# Designing a minibinder for a molybdopterin synthase subunit

The starting design is a helical minibinder of 89 residues, set against the molybdopterin synthase sulfur carrier subunit from Planctomycetales. All structures and binding effects here are computed, and none has been tested experimentally.

Target: MNVEVKLFAVAKQLSGTESISVELPADATVEELREAISEQHAELRDITARAMIAINAEYVNNKASVPADSEIALIPPVSGG

Starting design: SPEAEKTERFIKKVKRKAAKSEKLRPILVRDAAKILRKFGPKETLALFLEIVASGRPLLGVRVFLHAVKQSPKVRASGKKLAEKLKALQ

Folding the sequences together gives this model.
């Protein structure tokens, strides 16, 4: 499946775009999403390791599943990330 | 059908989030931004304003609540607003 990840602040600056498309297997975890971002969008590798992931406006941990058709945001660390 | 039921639940969830977003936007723009402007790092204020301007005030609440948790200065000024915002979620 392809998901859209919204980018803000330094992540948007690094990528040059407001969002990215990321290809995932069905039922992928947030950990697998971070790995896919790092592999498919190498300019975001370092920030993705330190960023928070929000799905439908809720912060999620690495074990959570990524639902199809969800709104995903990569939230960079801003104070001691 | 199970697919039709999933679609209906998703639509209801989106409608509830949209209604909550409308209630939160005035509070977030005025009160949370003021606290972050005074006591938060400039990067945190910029991120918060960018997220709210993108039409995502619920995500903006998450950024503000995280700042309250991580910064003593933001927490001292923003504790009451944070309690109010948590109650609205």
């Amino acid at each position: 499946m392809n998901v859209e990840v919204k980018l803000f602040a330094v992540a948007k600056q690094l990528s040059g775009t407001e969002s990215i498309s990321v290809e995932l297997p069905a039922d992928a975890t947030v950990e697998e999403l971070r790995e896919a971002i790092s592999e498919q969008h190498a300019e975001l590798r370092d920030i993705t390791a330190r960023a928070m992931i929000a799905i439908n406006a809720e912060y999620v941990n690495n074990k959570a599943s990524v639902p199809a058709d969800s709104e995903i945001a990569l939230i960079p660390p801003v104070s001691g990330g | 059908s199970p697919e039709a039921e999933k679609t209906e639940r998703f639509i209801k969830k989106v409608k509830r989030k949209a209604a909550k977003s409308e209630k939160l936007r005035p509070i977030l723009v005025r009160d949370a931004a003021k606290i972050l402007r005074k006591f938060g790092p400039k990067e945190t204020l910029a991120l918060f304003l960018e997220i709210v301007a993108s039409g995502r005030p619920l995500l903006g609440v998450r950024v503000f609540l995280h700042a309250v948790k991580q910064s003593p200065k933001v927490r001292a000024s923003g504790k009451k607003l944070a309690e109010k915002l948590k109650a609205l979620q």

The binder lies mainly along its third and fourth helices. Its L47, E50, I51 and L59 gather around target F8, while R62 and H66 meet target Y59. Binder P41 and T44 reach the target's C-terminal tail.

## 1. S54Y and V63L

Problem: Binder S54 grazes target F8, and V63 brushes target Y59 and I75. What happens when both grow?

Solution: Predicted affinity decreases sharply, and the mutant has no reliable docking position. There may be too little room for one or both larger side chains.

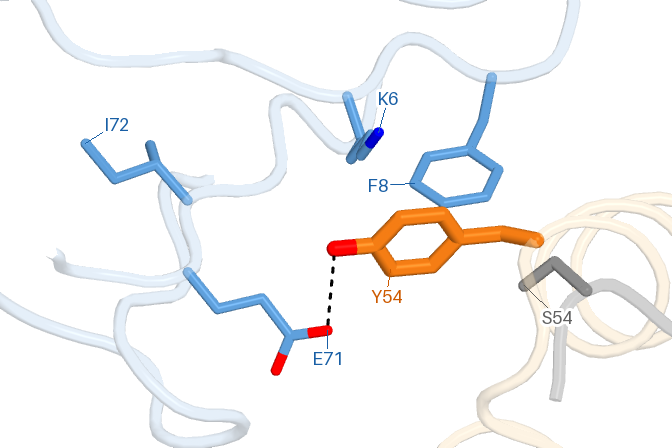
S54Y near target K6, F8, E71 and I72, with the old side chain gray, the new one orange and target residues blue. In every panel, a dashed line is a polar contact in that particular model; some don't hold up in repeat predictions, and the text doesn't count them.

## 2. R56L and L58I

Problem: Binder loop residue R56 forms a salt bridge with target E71 and lies against the like-charged K6. Binder L58 skims target A57. How does this mutant fare?

Solution: Predicted binding is greatly reduced, with no dependable pose. Leucine removes the charge repulsion but cannot pair with E71, possibly a poor trade.

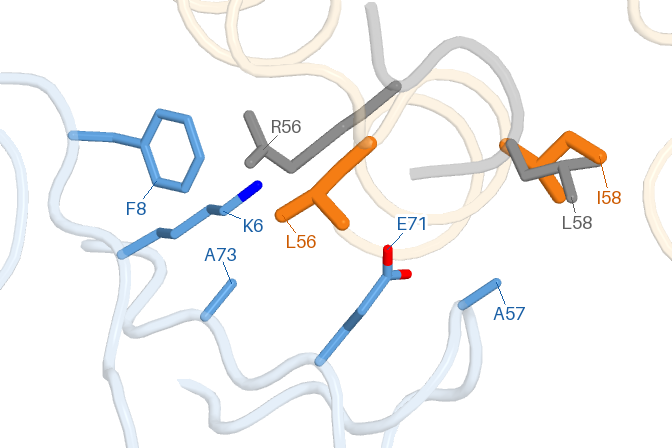
R56L and L58I with target K6, F8, A57, E71 and A73.

## 3. K13L and E50I

Problem: Binder K13 has no lasting target contact. E50 packs against target F8, hydrogen-bonds to the A9 backbone and pairs with K12. Can hydrophobic residues substitute?

Solution: The pair is predicted to be very damaging, leaving the placement uncertain. Isoleucine can make neither of glutamate's polar bonds, which is the likelier cause.

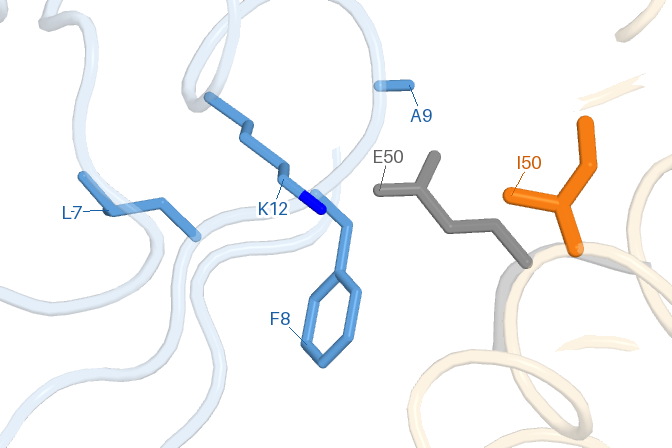
E50I beside target L7, F8, A9 and K12.

## 4. R37K and R62A

Problem: Binder R37 makes no steady target contact. R62 hydrogen-bonds to the target's A57 backbone, forms a salt bridge with E58 and rests on Y59. What do these replacements do?

Solution: Predicted affinity increases, and this becomes the best design so far. Binder K37 stays clear of the target, and A62 retains only the Y59 contact. The contacts do not explain the gain, though alanine may stabilize the helix. Neither replacement can be credited alone.

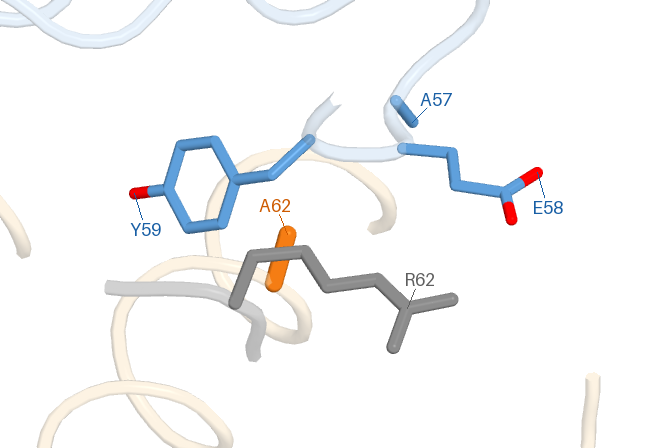
R62A facing target A57, E58 and Y59.

## 5. L58A and L59E

Problem: In the best design so far, now carrying R37K and R62A, L58 grazes target A57 while L59 nestles against target F8, A57 and I75. Are these leucines replaceable?

Solution: Predicted binding is much reduced, and no convincing complex emerges. Burying glutamate's charge on this hydrophobic patch is probably costly.

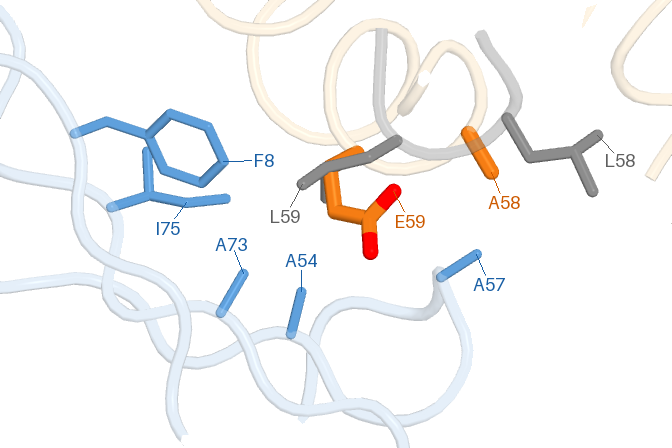
L59E and L58A with target F8, A54, A57, A73 and I75.

## 6. R56D and A62G

Problem: Binder R56 now lies against target K6 without a steady bridge to E71, and A62 touches target Y59. What follows from reversing the charge and removing the methyl group?

Solution: Predicted affinity falls steeply, with no trustworthy pose. Aspartate might attract K6, but it could also repel E71, and glycine may loosen the binder's helix.

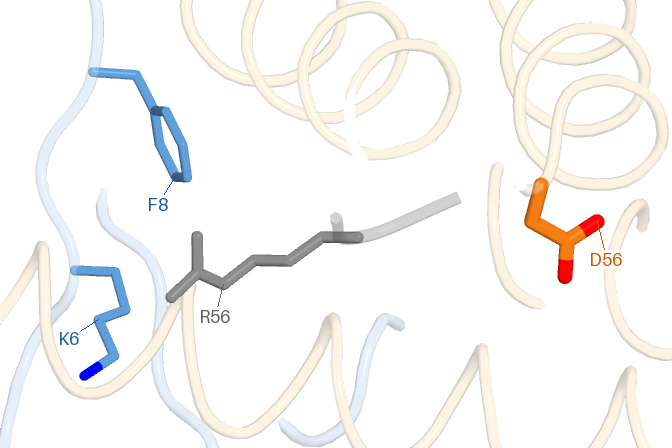
R56D laid onto the earlier design's pose, near target K6 and F8.

## 7. T44R and L47K

Problem: On the binder's third helix, T44 contacts target V78 and L47 contacts target F8. How do positive charges fare here?

Solution: They are predicted to be highly damaging, and the docking becomes uncertain. Long, charged side chains plausibly suit these nonpolar partners poorly.

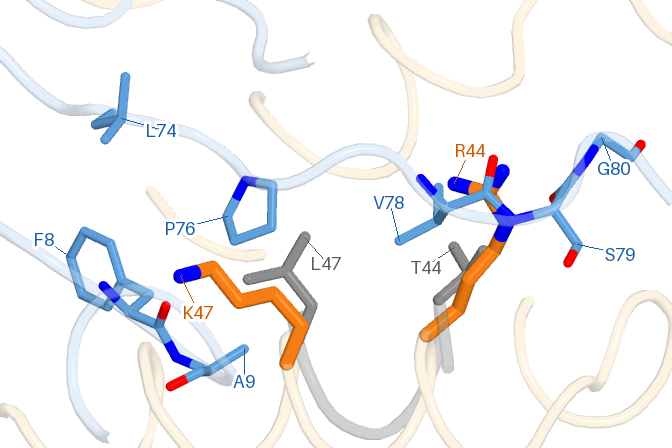
L47K and T44R laid onto the earlier pose, with target F8, A9, L74, P76, V78, S79 and G80.

## 8. R56Q and H66W

Problem: Binder R56 leans on target K6, and H66 sits against target M52 and Y59. What is the effect of a neutral amide and a larger ring?

Solution: Predicted binding is strongly reduced. Binder Q56 only brushes target K6 and F8, while W66 keeps target M52 but exchanges Y59 for V78. Weaker packing at either site could be responsible.

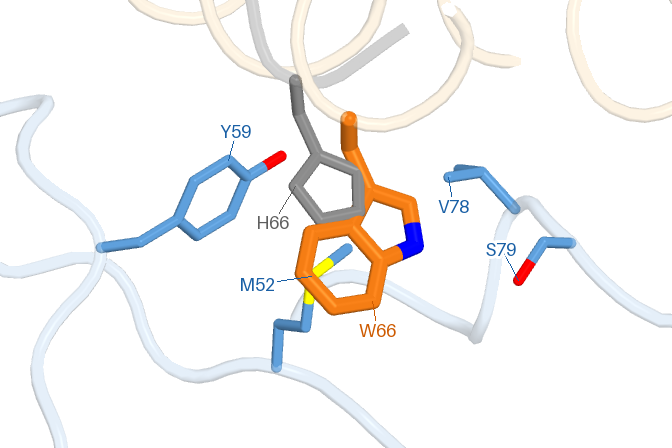
H66W among target M52, Y59, V78 and S79.

## 9. E50R and R56F

Problem: Binder E50 engages target F8, A9 and K12, and R56 adjoins target K6. What does this mutant do to binding?

Solution: Predicted affinity decreases greatly, and the binder finds no clear placement. Arginine at 50 would face K12 with a like charge, though R56F may also contribute.

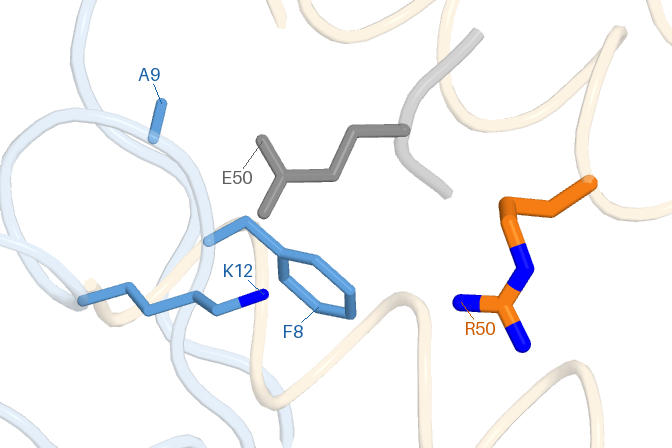
E50R laid onto the earlier pose, beside target F8, A9 and K12.

## 10. P41F and L58Y

Problem: Binder loop residue P41 rests on target S79, and L58 lightly touches target A57. What comes of aromatic rings at both positions?

Solution: Predicted binding is reduced. Binder F41 shifts to target G80 and G81, and Y58 still only grazes A57. Binder E43 gains packing with target V78 and a hydrogen bond to the S79 backbone. Contacts with a probably flexible tail may not repay the loss of proline's rigidity.

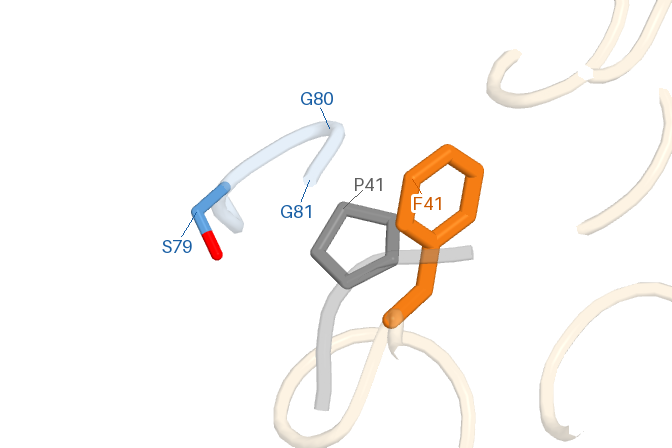
P41F near target S79, G80 and G81.

## 11. E50F and H66V

Problem: Binder E50 touches target F8 and bonds to A9 and K12, while H66 contacts target M52 and Y59. Does more hydrophobic character help?

Solution: The replacements are predicted to be severely damaging, with no credible pose. Phenylalanine cannot supply the polar bonds, and valine may be too short to stand in for histidine.

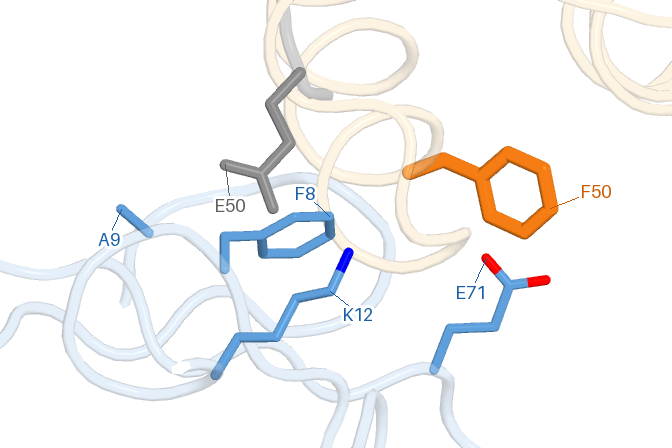
E50F laid onto the earlier pose, with target F8, A9, K12 and E71.

## 12. I51L and R56F

Problem: Binder I51 presses against target F8, and R56 against target K6. How do an isomer and an aromatic ring compare?

Solution: Predicted affinity drops markedly, and the pose is unreliable. Every mutant that replaces R56 has fared badly, suggesting that arginine matters, but each carries a second replacement.

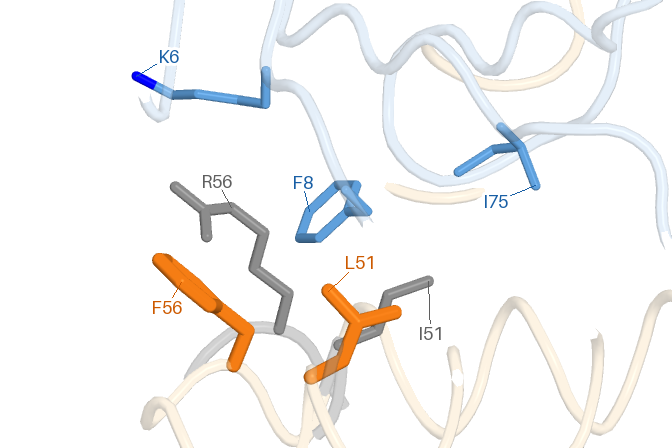
R56F and I51L laid onto the earlier pose, near target K6, F8 and I75.

## 13. S54Q and A62P

Problem: Binder S54 skims target F8, and A62, in the fourth helix, contacts target Y59. What changes with glutamine and proline?

Solution: Predicted binding is much reduced despite added contacts. Binder Q54 packs against target F8, and P62 meets target A57 and Y59, with a backbone hydrogen bond to Y59. However, binder L59 loses target I75, perhaps because proline distorts the helix.

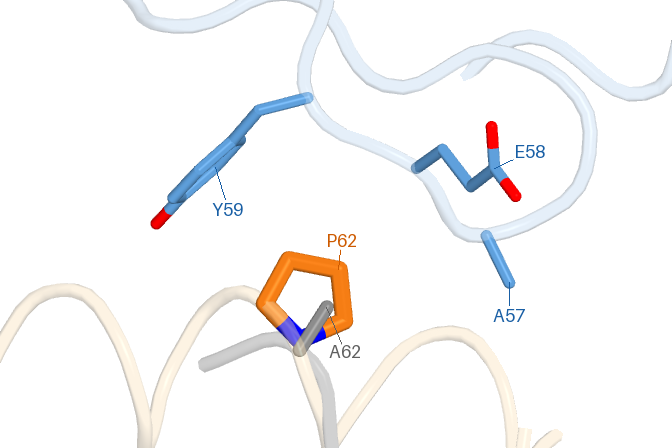
A62P facing target A57, E58 and Y59.

## 14. P41F and E50A

Problem: Binder P41 touches target S79, and E50 contacts target F8, A9 and K12. What results from enlarging one and trimming the other?

Solution: Predicted affinity decreases sharply, leaving no well-defined pose. P41F did less harm when paired with L58Y, which points again toward the loss of E50's bonds.

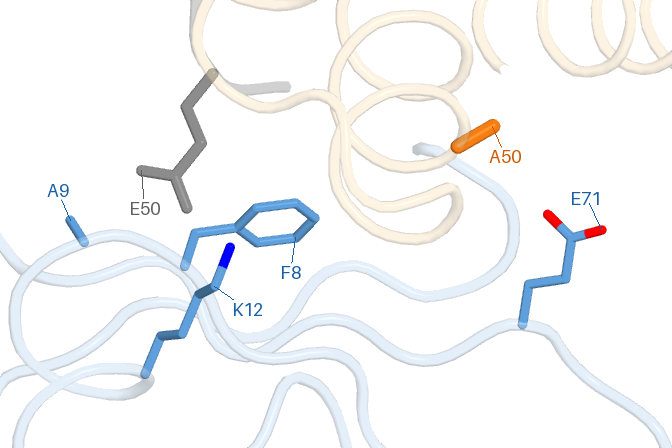
E50A laid onto the earlier pose, with target F8, A9, K12 and E71.

## 15. L47F and A62S

Problem: Binder L47 lies against target F8, and A62 against target Y59. How are slightly larger side chains received?

Solution: This combination is predicted to be very damaging, and the docking is uncertain. Phenylalanine may crowd F8, or serine may support the helix less well than alanine.

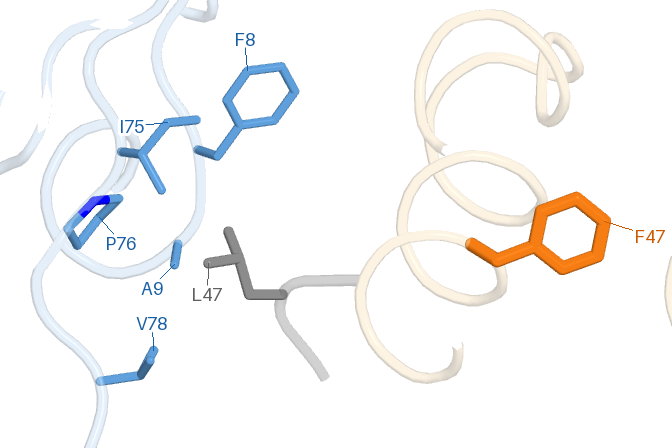
L47F laid onto the earlier pose, among target F8, A9, I75, P76 and V78.

## 16. G40A and K42E

Problem: Binder G40, in a loop, and K42, at the start of the third helix, make no steady target contact. What effect do these replacements have?

Solution: Predicted binding is improved, and both are kept. Neither new residue contacts the target. Elsewhere, binder K15 gains a hydrogen bond to the target's A57 backbone and a salt bridge with E58. Binder L59 adds target A73, while L47 leaves target F8. Alanine may stiffen the loop and glutamate may stabilize the helix's N-terminal end, subtly reseating the binder.

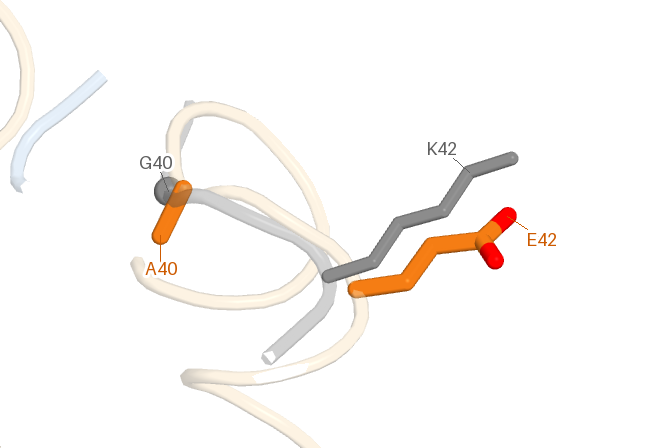
G40A and K42E, with no target residue close enough to be drawn.

## What this target wants from a binder

The best design overall carries R37K, G40A, K42E and R62A. Its predicted binding is greatly improved over the start, and its interface is modeled with confidence.

Final design: SPEAEKTERFIKKVKRKAAKSEKLRPILVRDAAKILKKFAPEETLALFLEIVASGRPLLGVAVFLHAVKQSPKVRASGKKLAEKLKALQ

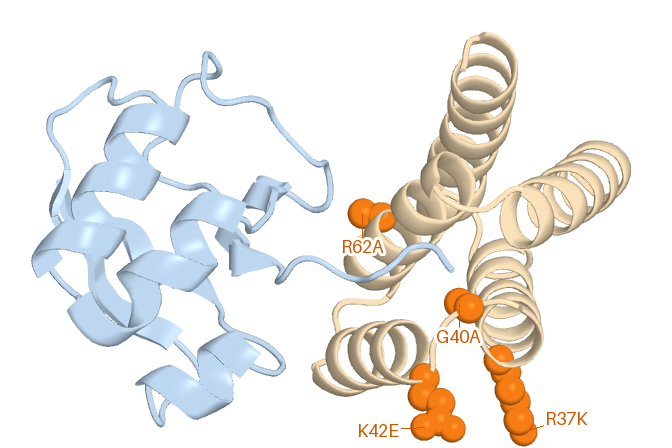
The final complex, with the target pale blue, the binder pale orange and side chains that differ from the start as orange spheres.

Because the replacements came in pairs, preferences at single positions are inferences. The predictions favor a compact hydrophobic center: binder I51 and L59 on target F8, with L59 also covering target A57, A73 and I75. Binder T44 and L47 meet target V78, and P41 rests on target S79.

Around this center, they favor matched charges: glutamate at binder 50 for target K12 and the A9 backbone, arginine at 56 for target E71, and lysine at 15 for target E58. Against target Y59, they favor a small, helix-forming alanine at 62 and histidine at 66.

The predictions argue against replacing binder E50 or R56, placing charges on the hydrophobic patch, adding bulk near target F8, or putting glycine or proline in the fourth helix. More contacts need not mean higher predicted affinity, and positions away from the interface are worth exploring.